Q: The target is the bacterial small ribosomal subunit protein uS17: MERNSRKVIIGNVVSNKMDKTIVVEVATFVSHPLYKKQMKKTTKFKAHDENNECLIGDRVKIMETRPLSREKRWRLVEILERVK

The starting binder is a nanobody, numbered sequentially rather than by an antibody scheme: QVQLQESGGGLVQAGGSLRLSCAASGSIDHIGQEGWYRQAPGKEREFVAAIKSSGRTIYADSVKGRFTISRDNAKNTVYLQMNSLKPEDTAVYYCAVVQVRYGILRYWGQGTQVTVSS

The predicted pose of the binder on its target:
Amino acid sequence: MERNSRKVIIGNVVSNKMDKTIVVEVATFVSHPLYKKQMKKTTKFKAHDENNECLIGDRVKIMETRPLSREKRWRLVEILERVK
Amino acid sequence: QVQLQESGGGLVQAGGSLRLSCAASGSIDHIGQEGWYRQAPGKEREFVAAIKSSGRTIYADSVKGRFTISRDNAKNTVYLQMNSLKPEDTAVYYCAVVQVRYGILRYWGQGTQVTVSS
């Protein structure tokens, strides 16, 4: 835990089924060490959505927070772009 | 595959009401959210309202208090009740459905025109 620095990530909501909980998928691109080809790598994060305002497909900013549960260590900061 | 059929659009005077319907057919299992979008000429399509599988509803700020989304699960139909209509609400309204099975699939209806005259 970093008290003076809170990590912020941006991704897309892929699940909003649970009350006050979203799953956010974050894609990164890494170079393959042998072929100089970019490969997509995705990671999923559970985040707290206090007002249940996110929809599947929303592009969101989430921020690291104190653990709210075993798996929920992030919270919704902002919906950057509503799913179209 | 999911097929969506919108209905209920038309011409109405400002202050009036319309009720849009979106009937879903085909492979309609695992629907995670259903919603309405609209597109005015020369503008990007924008979010209007959505209902999650839980029944929870979300609205764009511009329509809160005037529009109500609801679902009749027996008829596989989603409704948008539009009250206190304004000329700014003039647009083609599209129904959208998100199916969540092995991945996320989004389906769109053909759209229905809503025209609000001054």

Where do they meet?

A: The structures and binding outcomes here are all computed predictions, not measurements. The site centres on target Leu55 and Ile56, in a loop covered by binder residues from all three CDRs and framework Phe47. CDR2 also reaches a polar patch around target Asn16, Asp19 and Asn52, while the framework meets the target's tail, Arg82 to Lys84. Each mutant is compared with the parent, meaning the best design so far.

Q: I'm deciding whether to order the p.Arg56Pro, p.Val100Phe mutant. Does it bind better or worse than the parent?

A: Worse; predicted binding drops. In CDR2, proline still touches target Asn52 but loses arginine's salt bridge to target Asp19. In CDR3, Phe100 reaches target Lys17, where valine only grazed target Ile56, and binder Lys52 gains hydrogen bonds. These gains apparently fall short, though neither edit is isolated.

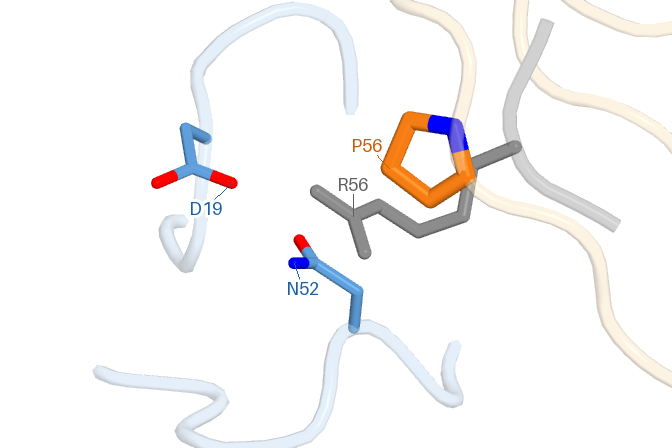
The p.Arg56Pro edit, with the old side chain gray, the new one orange, and target Asp19 and Asn52 blue. The close-ups each come from a single predicted structure, whose polar contacts are dashed; only those that persist from model to model count as bonds in the text.

Q: Should p.Lys52His go into the affinity-maturation round?

A: No; it is predicted to undermine binding. This CDR2 residue trades a hydrogen bond to the backbone of target Asn52 for one to target Asn16. Farther away, binder Glu44 loses its salt bridge to target Lys84, and binder Arg106 its hydrogen bond to target Ile56, which may explain the drop.

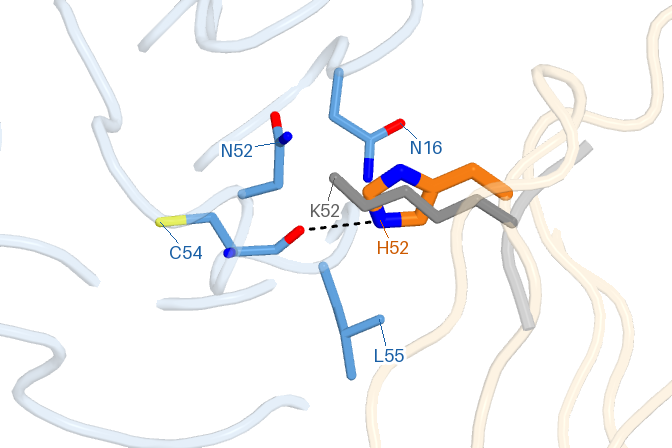
The p.Lys52His edit beside target Asn16 and Asn52.

Q: Say what p.Ile104Val with p.Arg106Phe does to the interaction.

A: It tightens the modelled interaction, and this mutant becomes the parent. Both edits lie in CDR3. Val104 keeps isoleucine's contacts with target Val14 and Ile56. Phe106 gives up arginine's bond to the backbone of target Ile56 and rests against target Gly57 and Val83, while binder Tyr37 loses some hold on the tail. A ring plausibly suits that nonpolar surface, but the credit belongs to the pair.

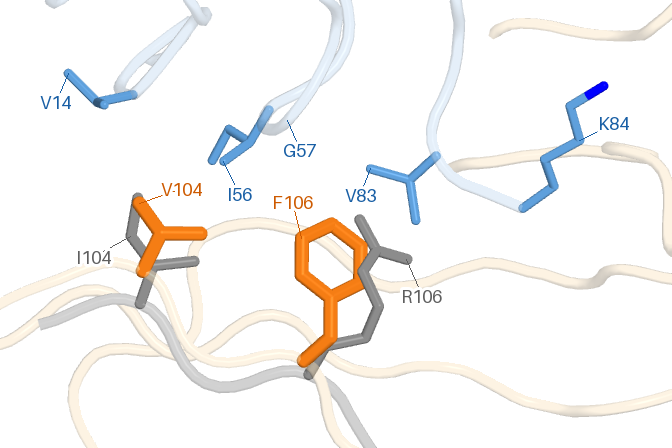
The p.Ile104Val and p.Arg106Phe edits with target Val14, Ile56, Gly57 and Val83.

Q: Does p.Arg56Asp reduce binding?

A: No, predicted binding holds, and the parent stays. Arginine's contacts with target Asp19 and Asn52 vanish, salt bridge included, and aspartate finds no lasting partner. Binder Arg45 picks up target Lys84, but the contacts don't fully explain the tolerance.

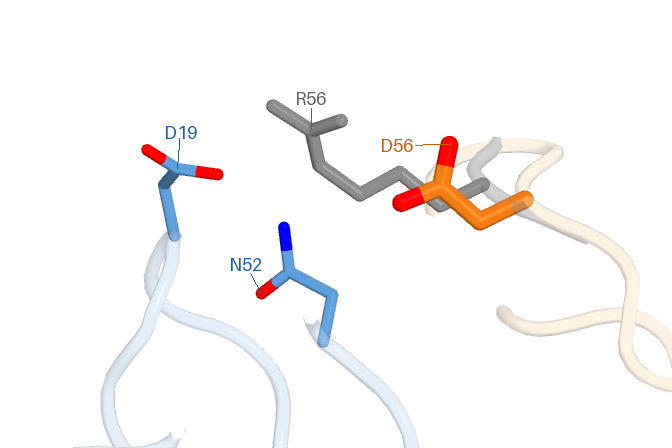
The p.Arg56Asp edit near target Asp19 and Asn52.

Q: Characterise the effect of p.Gly32Leu with p.Phe106Leu.

A: Very unfavourable: computed binding suffers badly. In CDR1, Leu32 leans on target Ile56, which glycine only brushed. Leu106 keeps target Val83 but loses Gly57. Losing the ring, adding bulk to CDR1, or both could be responsible.

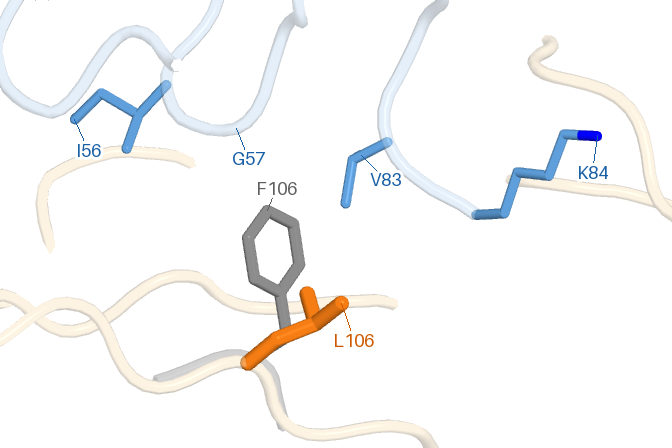
The p.Phe106Leu edit beside target Gly57 and Val83.

Q: Is it true, as my colleague thinks, that the p.Lys52Asn mutant binds more poorly than the parent?

A: No, it is predicted to bind more strongly, and it becomes the parent. Lysine lay against target Asn16 and bonded to the backbone of target Asn52. The shorter amide hydrogen-bonds to both backbone and side chain of target Asn16. Binder Ser54 and Arg56 also gain bonds to the target backbone, at Lys17 and Asn16 respectively. This network seems to outweigh two losses: binder Gln33's bond to target Asn16, and binder Ala50's packing against target Leu55.

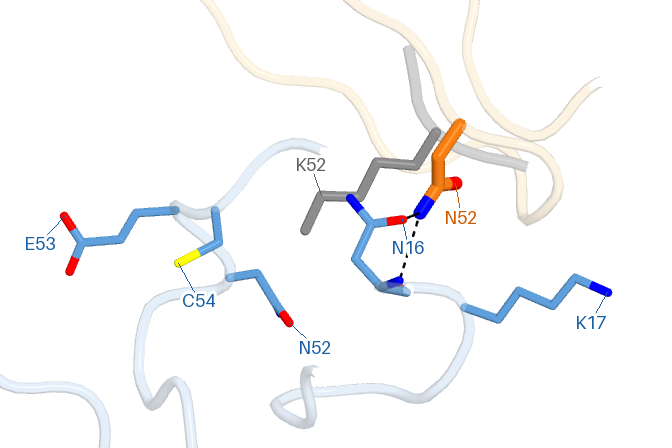
The p.Lys52Asn edit with target Asn16, Lys17 and Asn52.

Q: Would a mutant with p.Asn52Asp and p.Arg56Lys bind better or worse, if I ordered it?

A: Far worse; predicted binding drops sharply, and the binder sits differently. Both positions leave the target's Asn16 to Asp19 loop. Asp52 instead forms a salt bridge with target Arg59, and Lys56 with target Glu81. Aspartate lacks asparagine's side-chain donor, and lysine offers fewer donors than arginine, so the old network may be unsustainable.

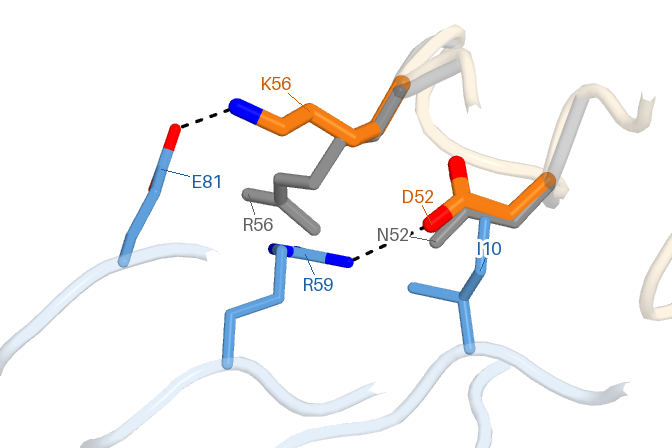
The p.Asn52Asp and p.Arg56Lys edits near target Ile10, Arg59 and Glu81, with the old binder laid onto the new pose.

Q: Do p.Gln33Asn and p.Arg56Ser belong in the maturation round?

A: No; together they are expected to undermine binding severely. In the parent, Gln33 of CDR1 lies across target Leu55 and Ile56 and bonds to the latter's backbone, while Arg56 holds the polar loop. Shorter side chains may not reach, but the mutant has no reliable placement to inspect.

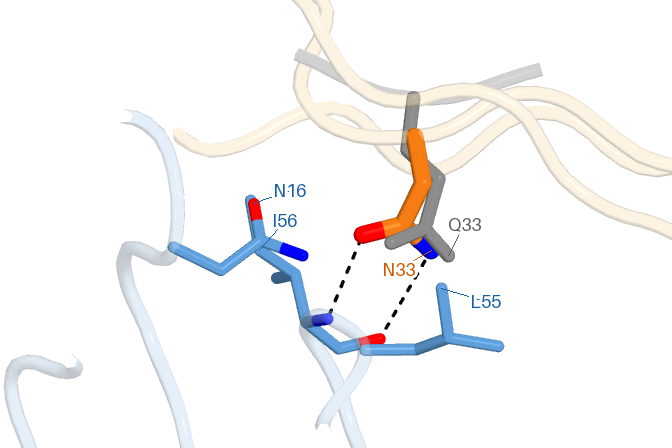
The p.Gln33Asn edit with target Asn16, Leu55 and Ile56.

Q: What does p.Ala50Trp do to the interaction?

A: It greatly loosens the predicted interaction, leaving no convincing bound arrangement. Ala50, in CDR2, just brushes target Leu55 in the parent. Whatever gap lies there is probably much too small for tryptophan.

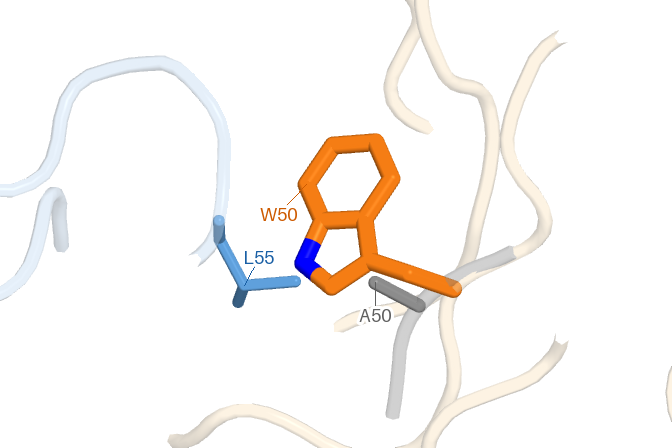
The p.Ala50Trp edit beside target Leu55.

Q: Does combining p.Ser54Gly and p.Val104Leu reduce binding?

A: No, modelled binding holds, though neither edit is carried forward. Gly54 loses serine's bond to the backbone of target Lys17, and binder Val100 slips off target Ile56. Leu104 covers target Val14 and Ile56 as valine did. The serine bond therefore looks dispensable, at least in this combination.

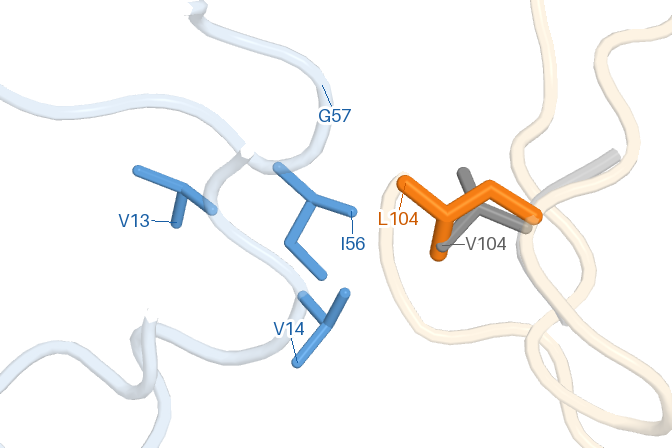
The p.Val104Leu edit with target Val14 and Ile56.

Q: How would you characterise p.Gln33Gly with p.Phe106Leu?

A: Strongly unfavourable: predicted binding suffers, and the binder cannot be placed with confidence. Glycine removes the side chain that met target Leu55 and Ile56, and leucine replaces the ring over target Gly57 and Val83. Either loss could contribute.

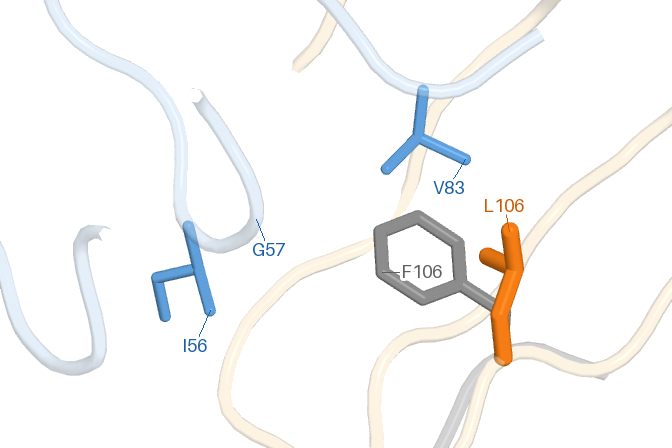
The p.Phe106Leu edit near target Ile56, Gly57 and Val83, with the mutant laid onto the parent's pose.

Q: My colleague expects p.Val104Ile with p.Phe106Leu to bind more poorly. Is that so?

A: Yes, the prediction agrees. Ile104 retains target Val14 and Ile56, whereas Leu106 touches target Val83 without reaching Gly57. That suggests the flat ring covers this surface better, although the edits aren't separated.

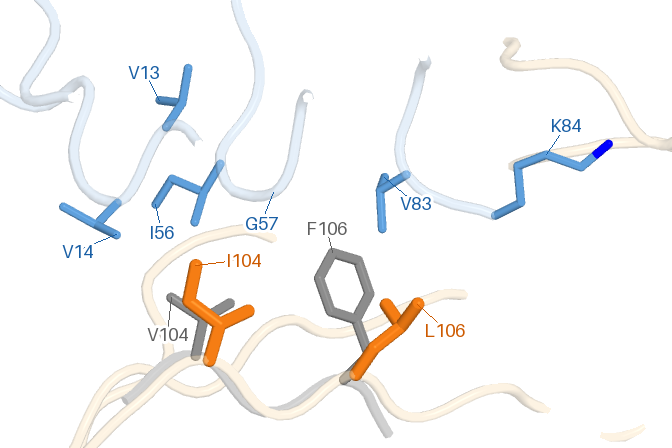
The p.Val104Ile and p.Phe106Leu edits with target Val14, Ile56, Gly57 and Val83.

Q: I'm considering ordering p.Ala50Pro with p.Asn52Phe. Better or worse than the parent?

A: Much worse; computed binding falls steeply, with no trustworthy pose. Phenylalanine cannot reproduce the amide's hydrogen bonds to target Asn16, and proline may distort the binder's backbone next to target Leu55. Both explanations are inferred from the parent's structure.

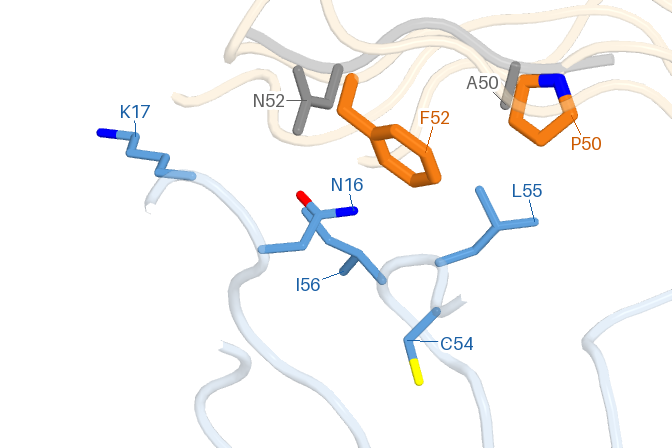
The p.Ala50Pro and p.Asn52Phe edits near target Asn16 and Leu55, with the mutant laid onto the parent's pose.

Q: Should p.Arg56Gly go into the maturation round?

A: No; it seems to undermine predicted binding drastically, and the docking becomes uncertain. This parent's arginine forms a salt bridge with target Asp19 and bonds to the backbone of target Asn16 and Lys17. Aspartate was tolerated here before those backbone bonds appeared, so arginine may matter more alongside binder Asn52. Glycine might also make CDR2 too flexible.

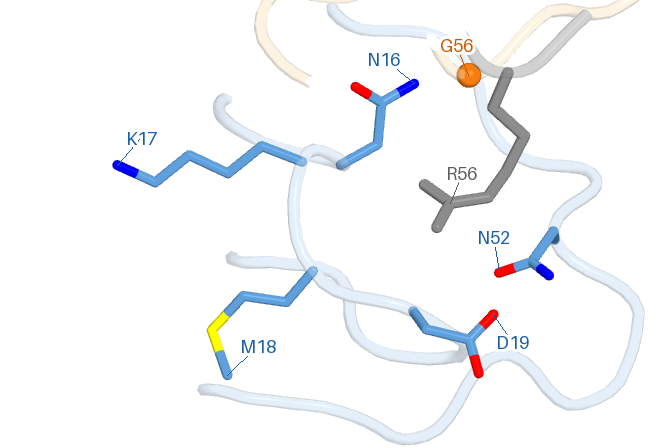
The p.Arg56Gly edit with target Asn16, Lys17, Met18 and Asp19.

Q: Say what p.Gly32Ala with p.Ile58Val does to the interaction.

A: It tightens the predicted interaction, and both edits pass into the new parent. Ala32 only grazes target Ile56, as glycine did, and Val58 in CDR2 keeps isoleucine's contacts with target Glu53 and Leu55. Binder Ala50 settles back against target Leu55. A stiffer CDR1 or a closer fit is possible, but the contacts explain little.

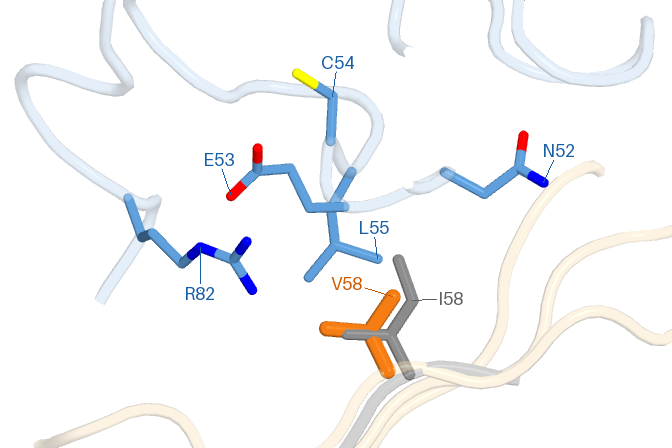
The p.Ile58Val edit beside target Glu53 and Leu55.

Q: Does p.Gln33Tyr reduce binding?

A: Yes, it greatly reduces predicted binding, and no dependable complex emerges. Glutamine fits against target Leu55 and Ile56 while bonding to the backbone there. A bulky, rigid ring probably cannot do both.

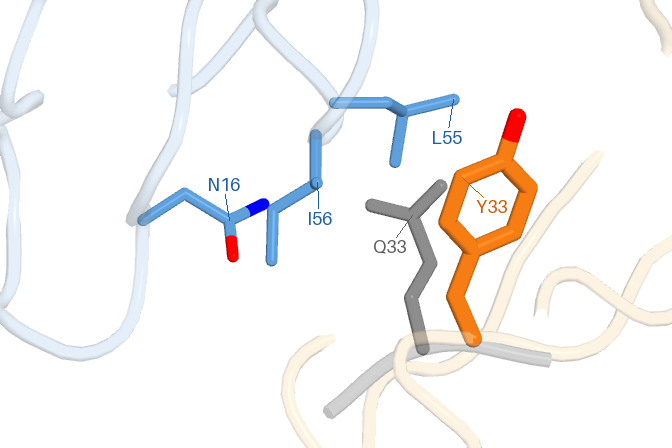
The p.Gln33Tyr edit with target Asn16, Leu55 and Ile56.

Q: Characterise the effect of p.Arg56Trp.

A: Unfavourable: modelled binding suffers. The parent's arginine bonds to the backbone of target Asn16, Lys17 and Met18 and pairs with Asp19. With tryptophan the binder adopts another pose, placing the ring against target Ile10, Gly11, Asn12 and Arg59. That packing apparently cannot replace a charged group with several hydrogen-bond donors.

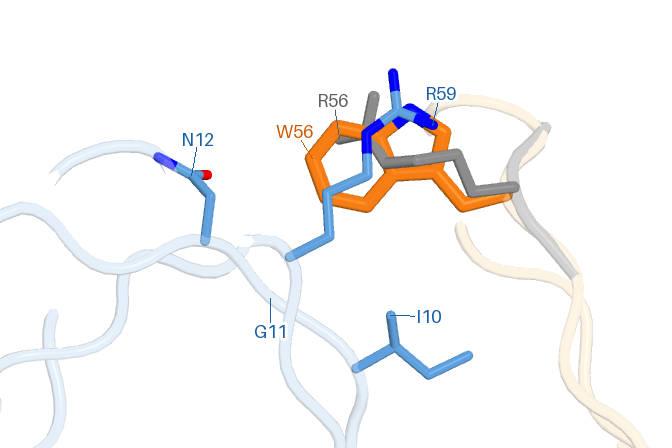
The p.Arg56Trp edit near target Ile10, Gly11, Asn12 and Arg59, with the old binder laid onto the new pose.

Q: Which design is best overall?

A: The one carrying p.Gly32Ala, p.Lys52Asn, p.Ile58Val, p.Ile104Val and p.Arg106Phe: QVQLQESGGGLVQAGGSLRLSCAASGSIDHIAQEGWYRQAPGKEREFVAAINSSGRTVYADSVKGRFTISRDNAKNTVYLQMNSLKPEDTAVYYCAVVQVRYGVLFYWGQGTQVTVSS

It is predicted to bind far better than the starting design, with moderate confidence in its interface.

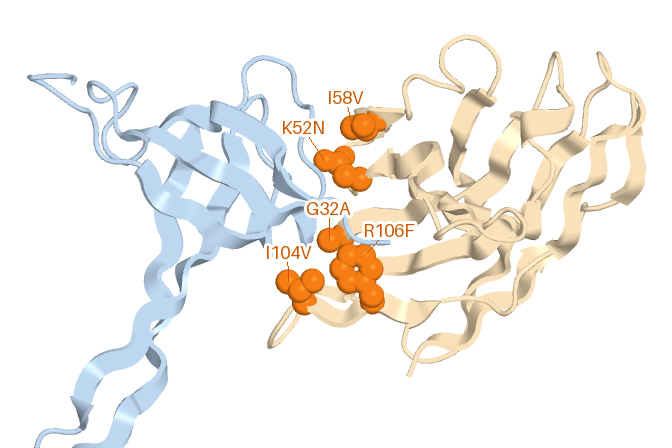
The final complex, with the target pale blue, the binder pale orange, and side chains that differ from the start as orange spheres.

Q: What does this target want from a binder?

A: The predictions favour close packing around target Leu55 and Ile56, with hydrogen bonds to the neighbouring polar loop. At the centre, they favour glutamine at binder position 33 and a small residue at 50, surrounded by the binder's nonpolar Phe47, Val58, Val98 and an aliphatic side chain at 104. For the target's Asn16 to Asp19 loop, they favour a neutral amide at binder position 52 together with arginine at 56. Toward the tail, they favour binder Phe106 over target Gly57 and Val83, although that evidence comes only from paired edits. Framework Trp108 and Glu44 complete the interface at target Val83 and Lys84.

They disfavour large rings at binder positions 33 and 50, histidine at 52, and replacing Arg56 once binder Asn52 is present. Every combination that shortens Gln33 or puts leucine at 106 also fares worse. Binder positions 54 and 104 appear to leave some room for modest changes.